# A minibinder on the strands and helix of a mycobacterial STAS domain

A leucine, exposed on a β-strand with arginines nearby, was the most distinctive residue of this site. It belonged to a STAS domain-containing protein from Mycobacteriaceae, whose strands and adjoining helix formed the surface facing a 63-residue minibinder.

Target sequence: MVTAKTTPGAVLRLTSSRSDDGFIRARALSDSTIMITVFGDIDAASAEDLCDGIERHLGRHSQLVLDFSRVGFFGTAGFEVLSRLHARCQRAGVDWVLVPGPEVARLLRICDPNNVLRTAPNIVSAVAVLSRLPHRTSHLRAVAR

Starting binder sequence: NFIFLTEKEFLEVLDALKESFKKGDSEEKAYEIFKYYVKKLGSPDDEEVYQLFKLFLAFLRSA

Predicted complex (target, then binder):
């Protein structure tokens, strides 16, 4: 069961209570940046729980690393989640980078040919990208509506 | 070639640097701690290790 509140720091790992194929682990890397790691498969059955799980972690950080490198199957339902996440992050002023892994990268070449989603090949590269962006504070850029 | 860290390795190095600065270690001391963790991953040249260290510092300071 995933709790309703985001947990700062390294104190809490979320364990998915949904399908065996979907796990979410969240870890604050800094006051500004949260990393969310996703395990398993992302299909129509798991996509909405994944979206809800990611969104529960978006309230306190201005930057997100979303690590899908350990995702096995990734279908178009997964891409729809990423598209919705992108729109919400733009609205909330959250800069984010996806680490897609090979299966997700393959689908993105088809579904995101204009490279709208910002990606990096690994966590270090994702962090490098985020550290080069202009400084923001999440509470100044967060718009509830 | 030594930019790649697994999630576990990345978090260990990051946490070690955070702890070093929390204790008031100098940047030079923090770099020695960083080198210890990174050198266990292979034999990167000193320039690669230093560039990676600067990346971690820039990230921690950007927060």
């Amino acid at each position: 069961m995933v709790t309703a509140k985001t947990t700062p720091g390294a104190v809490l790992r979320l364990t998915s209570s949904r399908s065996d194929d979907g796990f979410i682990r969240a870890r604050a890397l800094s006051d500004s940046t949260i990393m969310i790691t996703v395990f398993g498969d992302i299909d129509a059955a798991s996509a909405e729980d994944l979206c809800d799980g990611i969104e529960r972690h978006l309230g306190r950080h201005s930057q997100l690393v979303l690590d899908f490198s350990r995702v096995g199957f990734f279908g178009t339902a997964g891409f729809e989640v990423l598209s919705r996440l992108h729109a919400r992050c733009q609205r909330a002023g959250v800069d984010w980078v996806l680490v897609p892994g090979p299966e997700v990268a393959r689908l993105l070449r088809i579904c995101d040919p204009n490279n709208v989603l910002r990606t990096a090949p690994n966590i270090v590269s994702a962090v490098a990208v985020l550290s080069r962006l202009p400084h923001r504070t999440s509470h100044l850029r967060a718009v509830a509506r | 070639n030594f930019i790649f860290l697994t999630e576990k390795e990345f978090l260990e190095v990051l946490d070690a640097l955070k702890e070093s600065f929390k204790k008031g270690d100098s940047e030079e001391k923090a770099y020695e701690i960083f080198k210890y963790y990174v050198k266990k991953l292979g034999s990167p040249d000193d320039e690669e290790v230093y560039q990676l260290f600067k990346l971690f510092l820039a990230f921690l300071r950007s927060a």

All structures and binding effects described here were computed, and none was measured. Each design was made from the best one so far, called the reference, and compared with it.

At the outset, the binder's first helix crossed the target's strands, including that leucine, Leu29. Its N-terminal loop lay by target Asn122 and Val124, and its third helix reached both the strands and the target helix.

## The strand face and the binder's first helix

Design 1, Glu7→Asp/Leu14→Phe, was predicted to bind much more weakly, and no reliable pose emerged. Binder Glu7 had formed salt bridges with target Arg25 and Arg70, hydrogen-bonded to Thr37 and rested against Met35 and Ile123, despite the like charge of nearby Asp67. Aspartate kept the charge but may have been too short to reach these partners. Binder Leu14 had touched target Leu29, where a phenyl ring could have been too bulky.

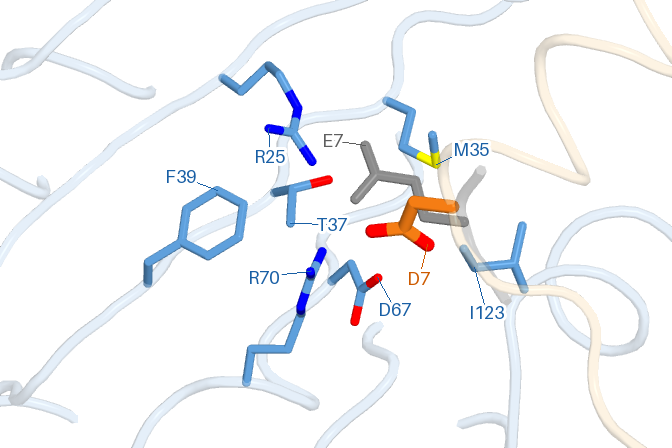
Glu7→Asp laid onto the reference pose near target Arg25, Thr37 and Arg70, with the old side chain gray, the new one orange and target residues blue. Dashes in these pictures mark polar contacts in a single prediction; some don't hold up in repeat predictions, and the text doesn't count them.

Design 2 combined Glu7→Ser/Phe10→Tyr and gave a large predicted loss, again without a credible placement. Serine lacked the charge and reach of glutamate. Binder Phe10 had bridged strand and helix, touching target Leu29, Ile123, Val124 and Val127. Tyrosine would have brought a hydroxyl into this nonpolar patch, plausibly with no hydrogen-bond partner.

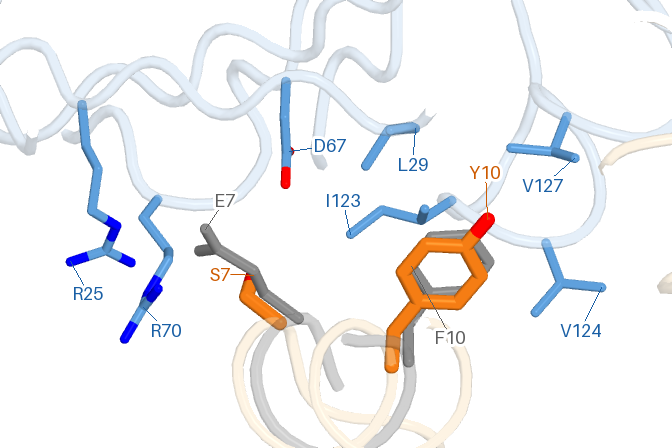
Glu7→Ser/Phe10→Tyr overlaid on the reference pose, with target Arg25, Leu29, Arg70 and Ile123.

With Phe10→Tyr/Leu55→Gly, design 3 was a far poorer predicted binder whose position was uncertain. Leu55, in the binder's third helix, had covered target Val124 and Ala128. Glycine removed that side chain and also tends to destabilize helices. Tyr10 had now appeared in two losses, but never alone, so its share remained unknown.

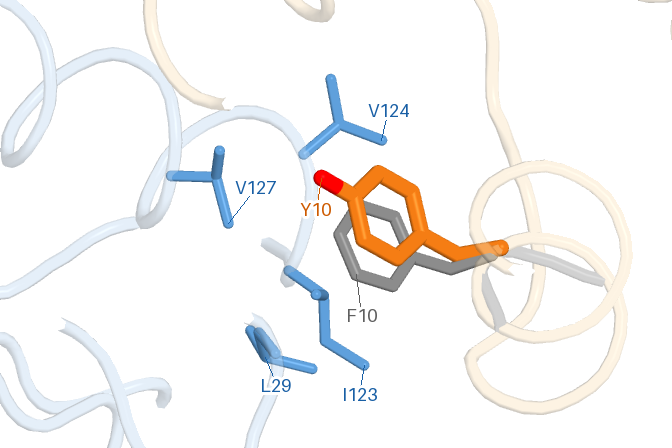
Phe10→Tyr superimposed on the reference pose among target Leu29, Ile123, Val124 and Val127.

## The N-terminal loop and the third helix

For design 4, Ile3→Arg/Leu5→Met/Asp15→Ser/Ala63→Glu, predicted binding was much weaker and the complex ill defined. Binder Ile3 and Leu5 had both leaned on target Val124, a nonpolar partner probably ill suited to arginine, although methionine was a mild substitution. Ser15 could not keep the salt bridge from Asp15 to target Arg27. Binder Ala63 had only grazed the target's Ser30–Ser32 turn, where glutamate might have been repelled by Asp31.

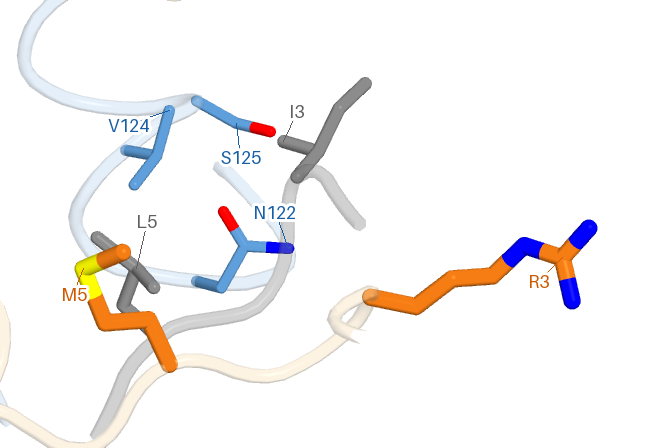
Ile3→Arg/Leu5→Met laid onto the reference pose beside target Asn122, Val124 and Ser125.

Design 5 carried Leu5→Phe/Phe59→His and was strongly disfavored by the calculation, which settled on no dependable pose. Binder Phe59 had lain against target Leu29, Ser30, Thr33 and Val127. The smaller, more polar histidine ring probably covered this patch less well, while Phe5 changed the shape presented to target Val124.

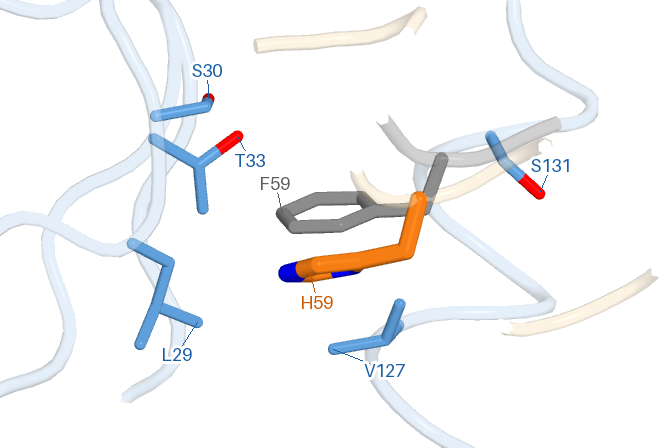
Phe59→His overlaid on the reference pose, with target Leu29, Ser30, Thr33 and Val127.

Ile3→Val/Phe4→Tyr/Leu60→Ile made design 6 a much poorer predicted binder, with no trustworthy placement. Binder Ile3 had met target Val124, Phe4 had met Asn122, and Leu60 had merely brushed Leu29. All three substitutions were conservative, and these contacts did not explain so large a loss.

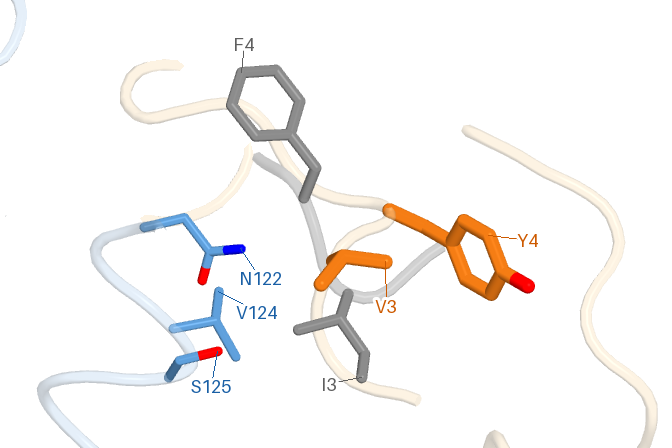
Ile3→Val/Phe4→Tyr near target Asn122, Val124 and Ser125.

## The arginines and the nonpolar strip

Design 7, Leu5→His/Glu7→Lys/Phe10→Ser/Lys18→Arg, brought a large predicted loss and could not be positioned reliably. Lys7 put a positive charge where glutamate had paired with target Arg25 and Arg70. His5 and Ser10 made the binder polar opposite target Val124 and its hydrophobic neighbors. Arg18 was the gentlest mutation, since it could in principle donate the hydrogen bond that Lys18 had made to the backbone of target Leu29.

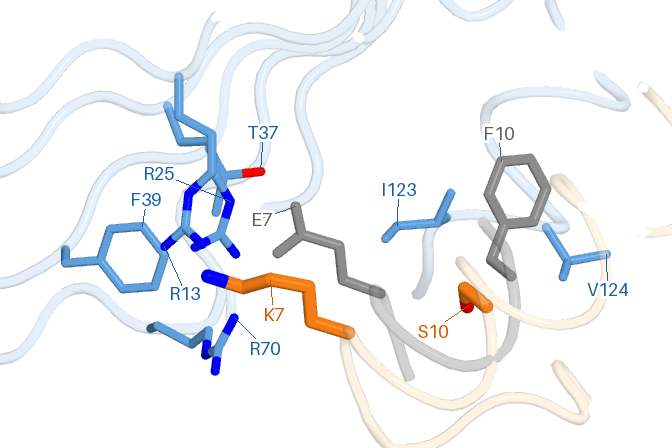
Glu7→Lys/Phe10→Ser superimposed on the reference pose, with target Arg25, Thr37, Arg70, Ile123 and Val124.

After Glu7→Trp/Leu14→Ser/Phe59→Tyr, design 8 was predicted to bind far more weakly, in no well-defined orientation. Tryptophan offered the target's arginines bulk in place of a negative charge. Ser14 withdrew nonpolar cover from target Leu29, and Tyr59 added a hydroxyl to a ring that had touched the same leucine. Any of the three could have contributed.

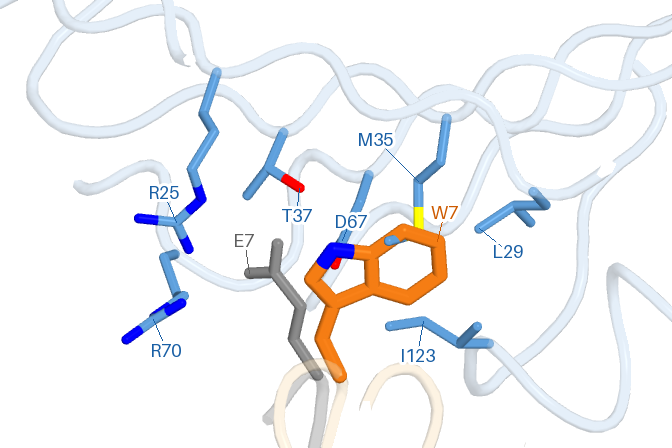
Glu7→Trp laid onto the reference pose near target Arg25, Met35, Thr37 and Arg70.

Design 9, Phe4→Asn/Leu11→Phe/Lys40→Gln, was predicted to bind more tightly and became the reference. Binder Leu11 had touched target Arg27 and Met35. Phe11 kept both and also reached Leu29, suggesting that a flat ring spanned the strand face better. Asn4 stayed against target Asn122, and position 40 had no persistent target contact before or after.

Elsewhere, binder Phe2 gained contacts with target Val124 and Ala128 and a backbone hydrogen bond to Asn122, while Glu7 moved away from Met35, Asp67 and Arg70. Phe11 was a plausible source of the gain, but the three mutations were not separated and all were carried forward.

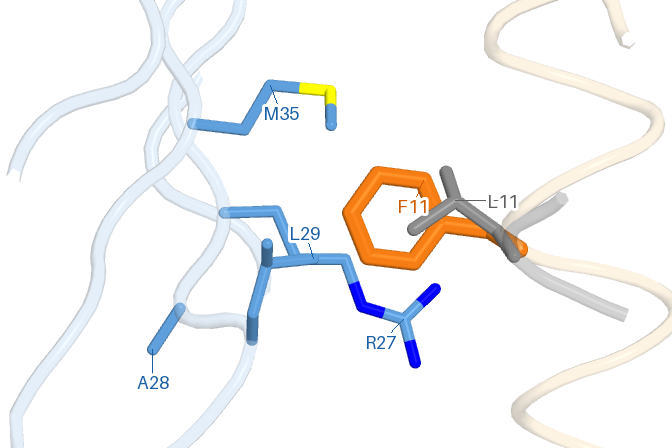
Leu11→Phe with target Arg27, Ala28, Leu29 and Met35.

In design 10, Leu5→Met/Phe10→Leu/Lys18→Glu/Phe59→Ile, predicted binding was much weaker and no convincing pose was found. Binder Phe10 had been touching target Leu29, Met35, Ile123, Val124 and Val127, and Phe59 had extended from Leu29 to Ser131. Shrinking both rings at once may have left too little cover over the strip between strand and helix. Met5 altered a contact with target Val124, and Glu18 reversed a charge that had no lasting partner in this reference.

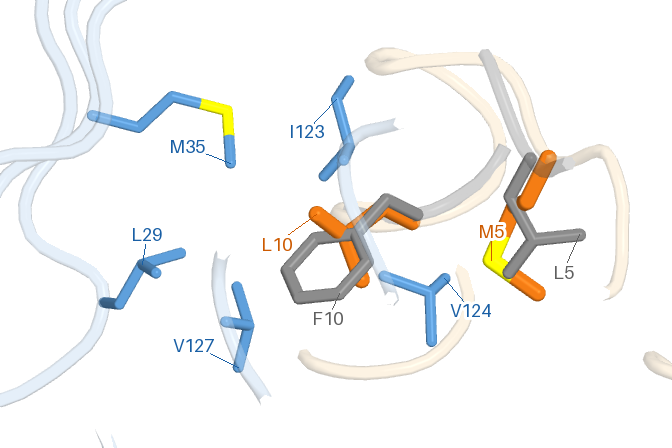
Phe10→Leu/Leu5→Met overlaid on the reference pose, with target Leu29, Met35, Ile123, Val124 and Val127.

## The face of the target helix

Design 11 introduced Phe2→Gln/Ile3→Gln/Lys18→Trp and was heavily disfavored by the calculation, its placement unresolved. Binder Phe2 had covered target Val124 and Ala128 while its backbone hydrogen-bonded to Asn122 and Ser125. Glutamine could supply the same backbone, but not the ring. Ile3 had made only glancing contact and Lys18 none that persisted, so position 2 was the likeliest cause, though unproven.

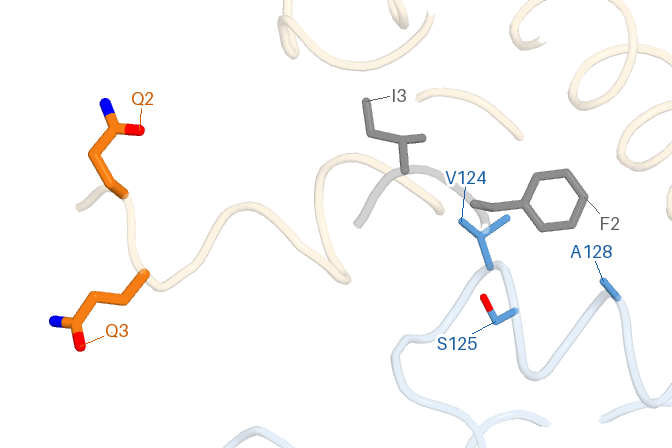
Phe2→Gln/Ile3→Gln laid onto the reference pose beside target Val124, Ser125 and Ala128.

With Phe2→Tyr/Leu55→Met, design 12 gave a large predicted gain and replaced the reference. Tyr2 kept a ring against target Val124 and Ala128, although the backbone hydrogen bonds disappeared. Binder Leu55 had been touching only target Ala128, whereas Met55 also reached Val127, perhaps because its unbranched chain could follow the helix surface.

Binder Glu7 regained target Met35 and the Arg70 salt bridge, again coming close to Asp67, and Phe10 lost Met35 and Val124. These modest shifts did not fully account for the size of the gain, and neither mutation was tested alone.

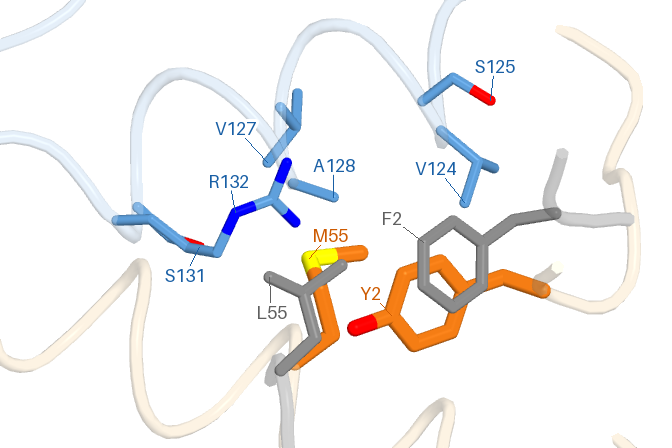
Phe2→Tyr/Leu55→Met with target Val124, Val127, Ala128 and Ser131.

Design 13, Phe10→Met/Leu14→Glu/Leu52→Phe/Ala58→Leu, was a far poorer predicted binder and lacked a reliable pose. Glu14 set a charge where leucine had met target Leu29, probably a costly exchange. Met10 remained hydrophobic but changed the shape facing target Leu29, Ile123 and Val127. Binder Leu52 and Ala58 had only skimmed target Val124 and Ser131, respectively, and larger residues there may have crowded the interface.

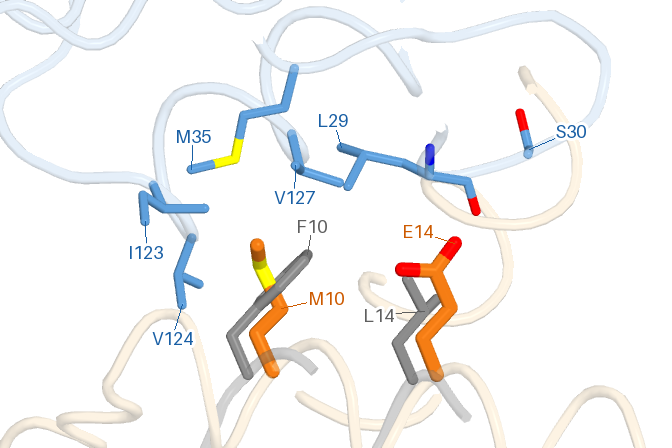
Phe10→Met/Leu14→Glu superimposed on the reference pose near target Leu29, Ile123 and Val127.

## The polar rim and the neighboring strand

For design 14, Ile3→Val/Phe11→Asn/Lys22→Ser/Ser62→Ile, predicted binding was much weaker, with no clear docking arrangement. Small, polar Asn11 was unlikely to replace the ring across target Arg27, Leu29 and Met35. Binder Ser62 had hydrogen-bonded to target His135 through a backbone group, and β-branched isoleucine might have disturbed that end of the helix. Ile3 had little contact to lose, and Lys22 had no regular partner.

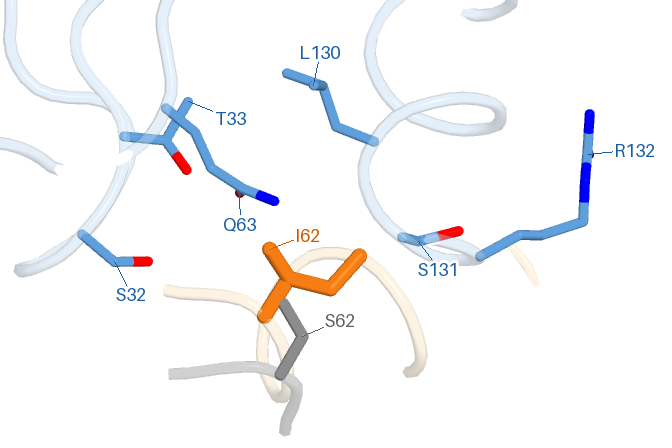
Ser62→Ile overlaid on the reference pose, with target Ser32, Thr33, Gln63 and Ser131.

Design 15, Lys8→Glu/Phe10→Leu/Ser62→Asn/Ala63→Asn, was favored by the calculation and became the reference. Binder Lys8 had made no sustained contact, but Glu8 formed a salt bridge with target Arg27, as Asp15 lost its own. Where Ala63 had only brushed target Ser32, Asn63 made hydrogen bonds involving backbone groups with Ser30 and Ser32, and another to target Gln63. Asn62 gave up the bond to target His135 and lightly touched Ser131.

Leu10 kept target Leu29 and Ile123 but not Val127, which binder Phe56 now reached. Phe11 added target Ala28, while Glu7 lost Arg70 and Ile123. The new polar contacts may have driven the gain, though none was isolated. Leucine was evidently tolerated at position 10 here, so the loss in design 10 probably reflected its companion mutations or the different background.

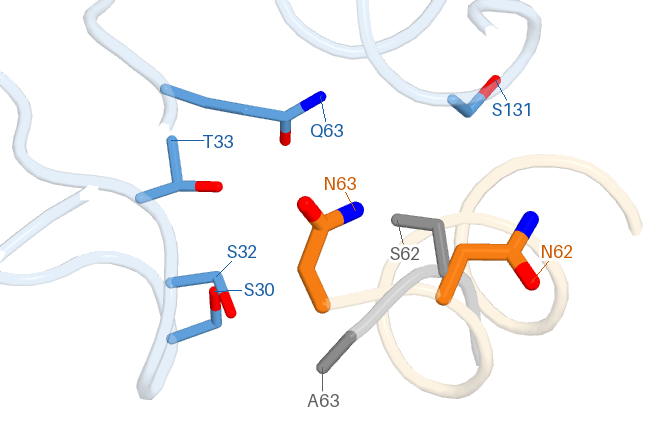
Ser62→Asn/Ala63→Asn beside target Ser30, Ser32, Gln63 and Ser131.

Design 16, Leu5→Ala/Glu8→His/Phe11→Trp/Met55→Ile, was predicted to bind much more weakly, and its pose was uncertain. Ala5 shortened the side chain facing target Val124, and His8 removed the negative charge paired with Arg27. Trp11 may have been too large for the space over target Arg27, Ala28, Leu29 and Met35. Ile55 probably lacked methionine's reach toward target Val127 and Ala128.

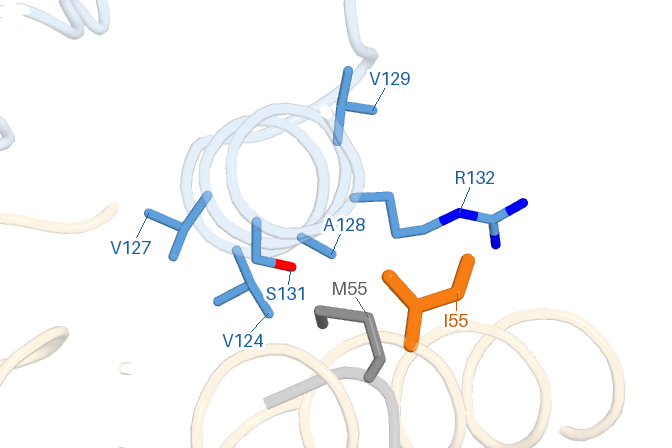
Met55→Ile near target Val124, Val127 and Ala128.

## The assembled interface

Design 15 was the best overall, a far better predicted binder than the start, with a confidently modelled interface. It carried the mutations of designs 9, 12 and 15.

Final binder sequence: NYINLTEEELFEVLDALKESFKKGDSEEKAYEIFKYYVKQLGSPDDEEVYQLFKMFLAFLRNN

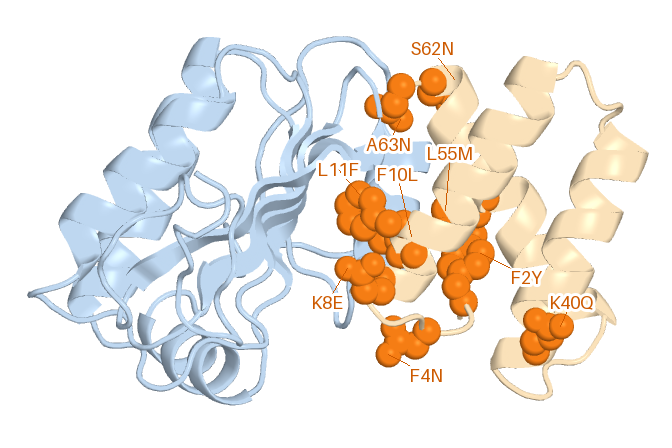
The whole final complex, with the target pale blue, the binder pale orange and side chains that differ from the start as orange spheres.

## What the predictions favor

The predictions favored continuous nonpolar cover over target Leu29, Met35, Ile123, Val124, Val127 and Ala128. On the strand side, this came from phenylalanine at binder positions 11 and 59 and leucine or phenylalanine at 10. On the helix side, it came from an aromatic ring at 2, leucine at 5, methionine at 55 and phenylalanine at 56.

Around that core, the favored design placed Glu7 against target Arg25 and Thr37, and Glu8 against Arg27. Its Lys18 hydrogen-bonded to the backbone of target Leu29, and its Asn63 to the Ser30–Ser32 turn and target Gln63.

The calculation disfavored designs that replaced Glu7, put polar residues at binder positions 2, 5, 10, 11, 14 or 59 (Tyr2, which kept its ring, excepted), or cut back the side chain at 55. Tryptophan at 11 and every substitution of Leu14 or Phe59 also appeared only in predicted losses. Since every design carried several mutations, these preferences were inferred from combinations and remained unproven for any single residue.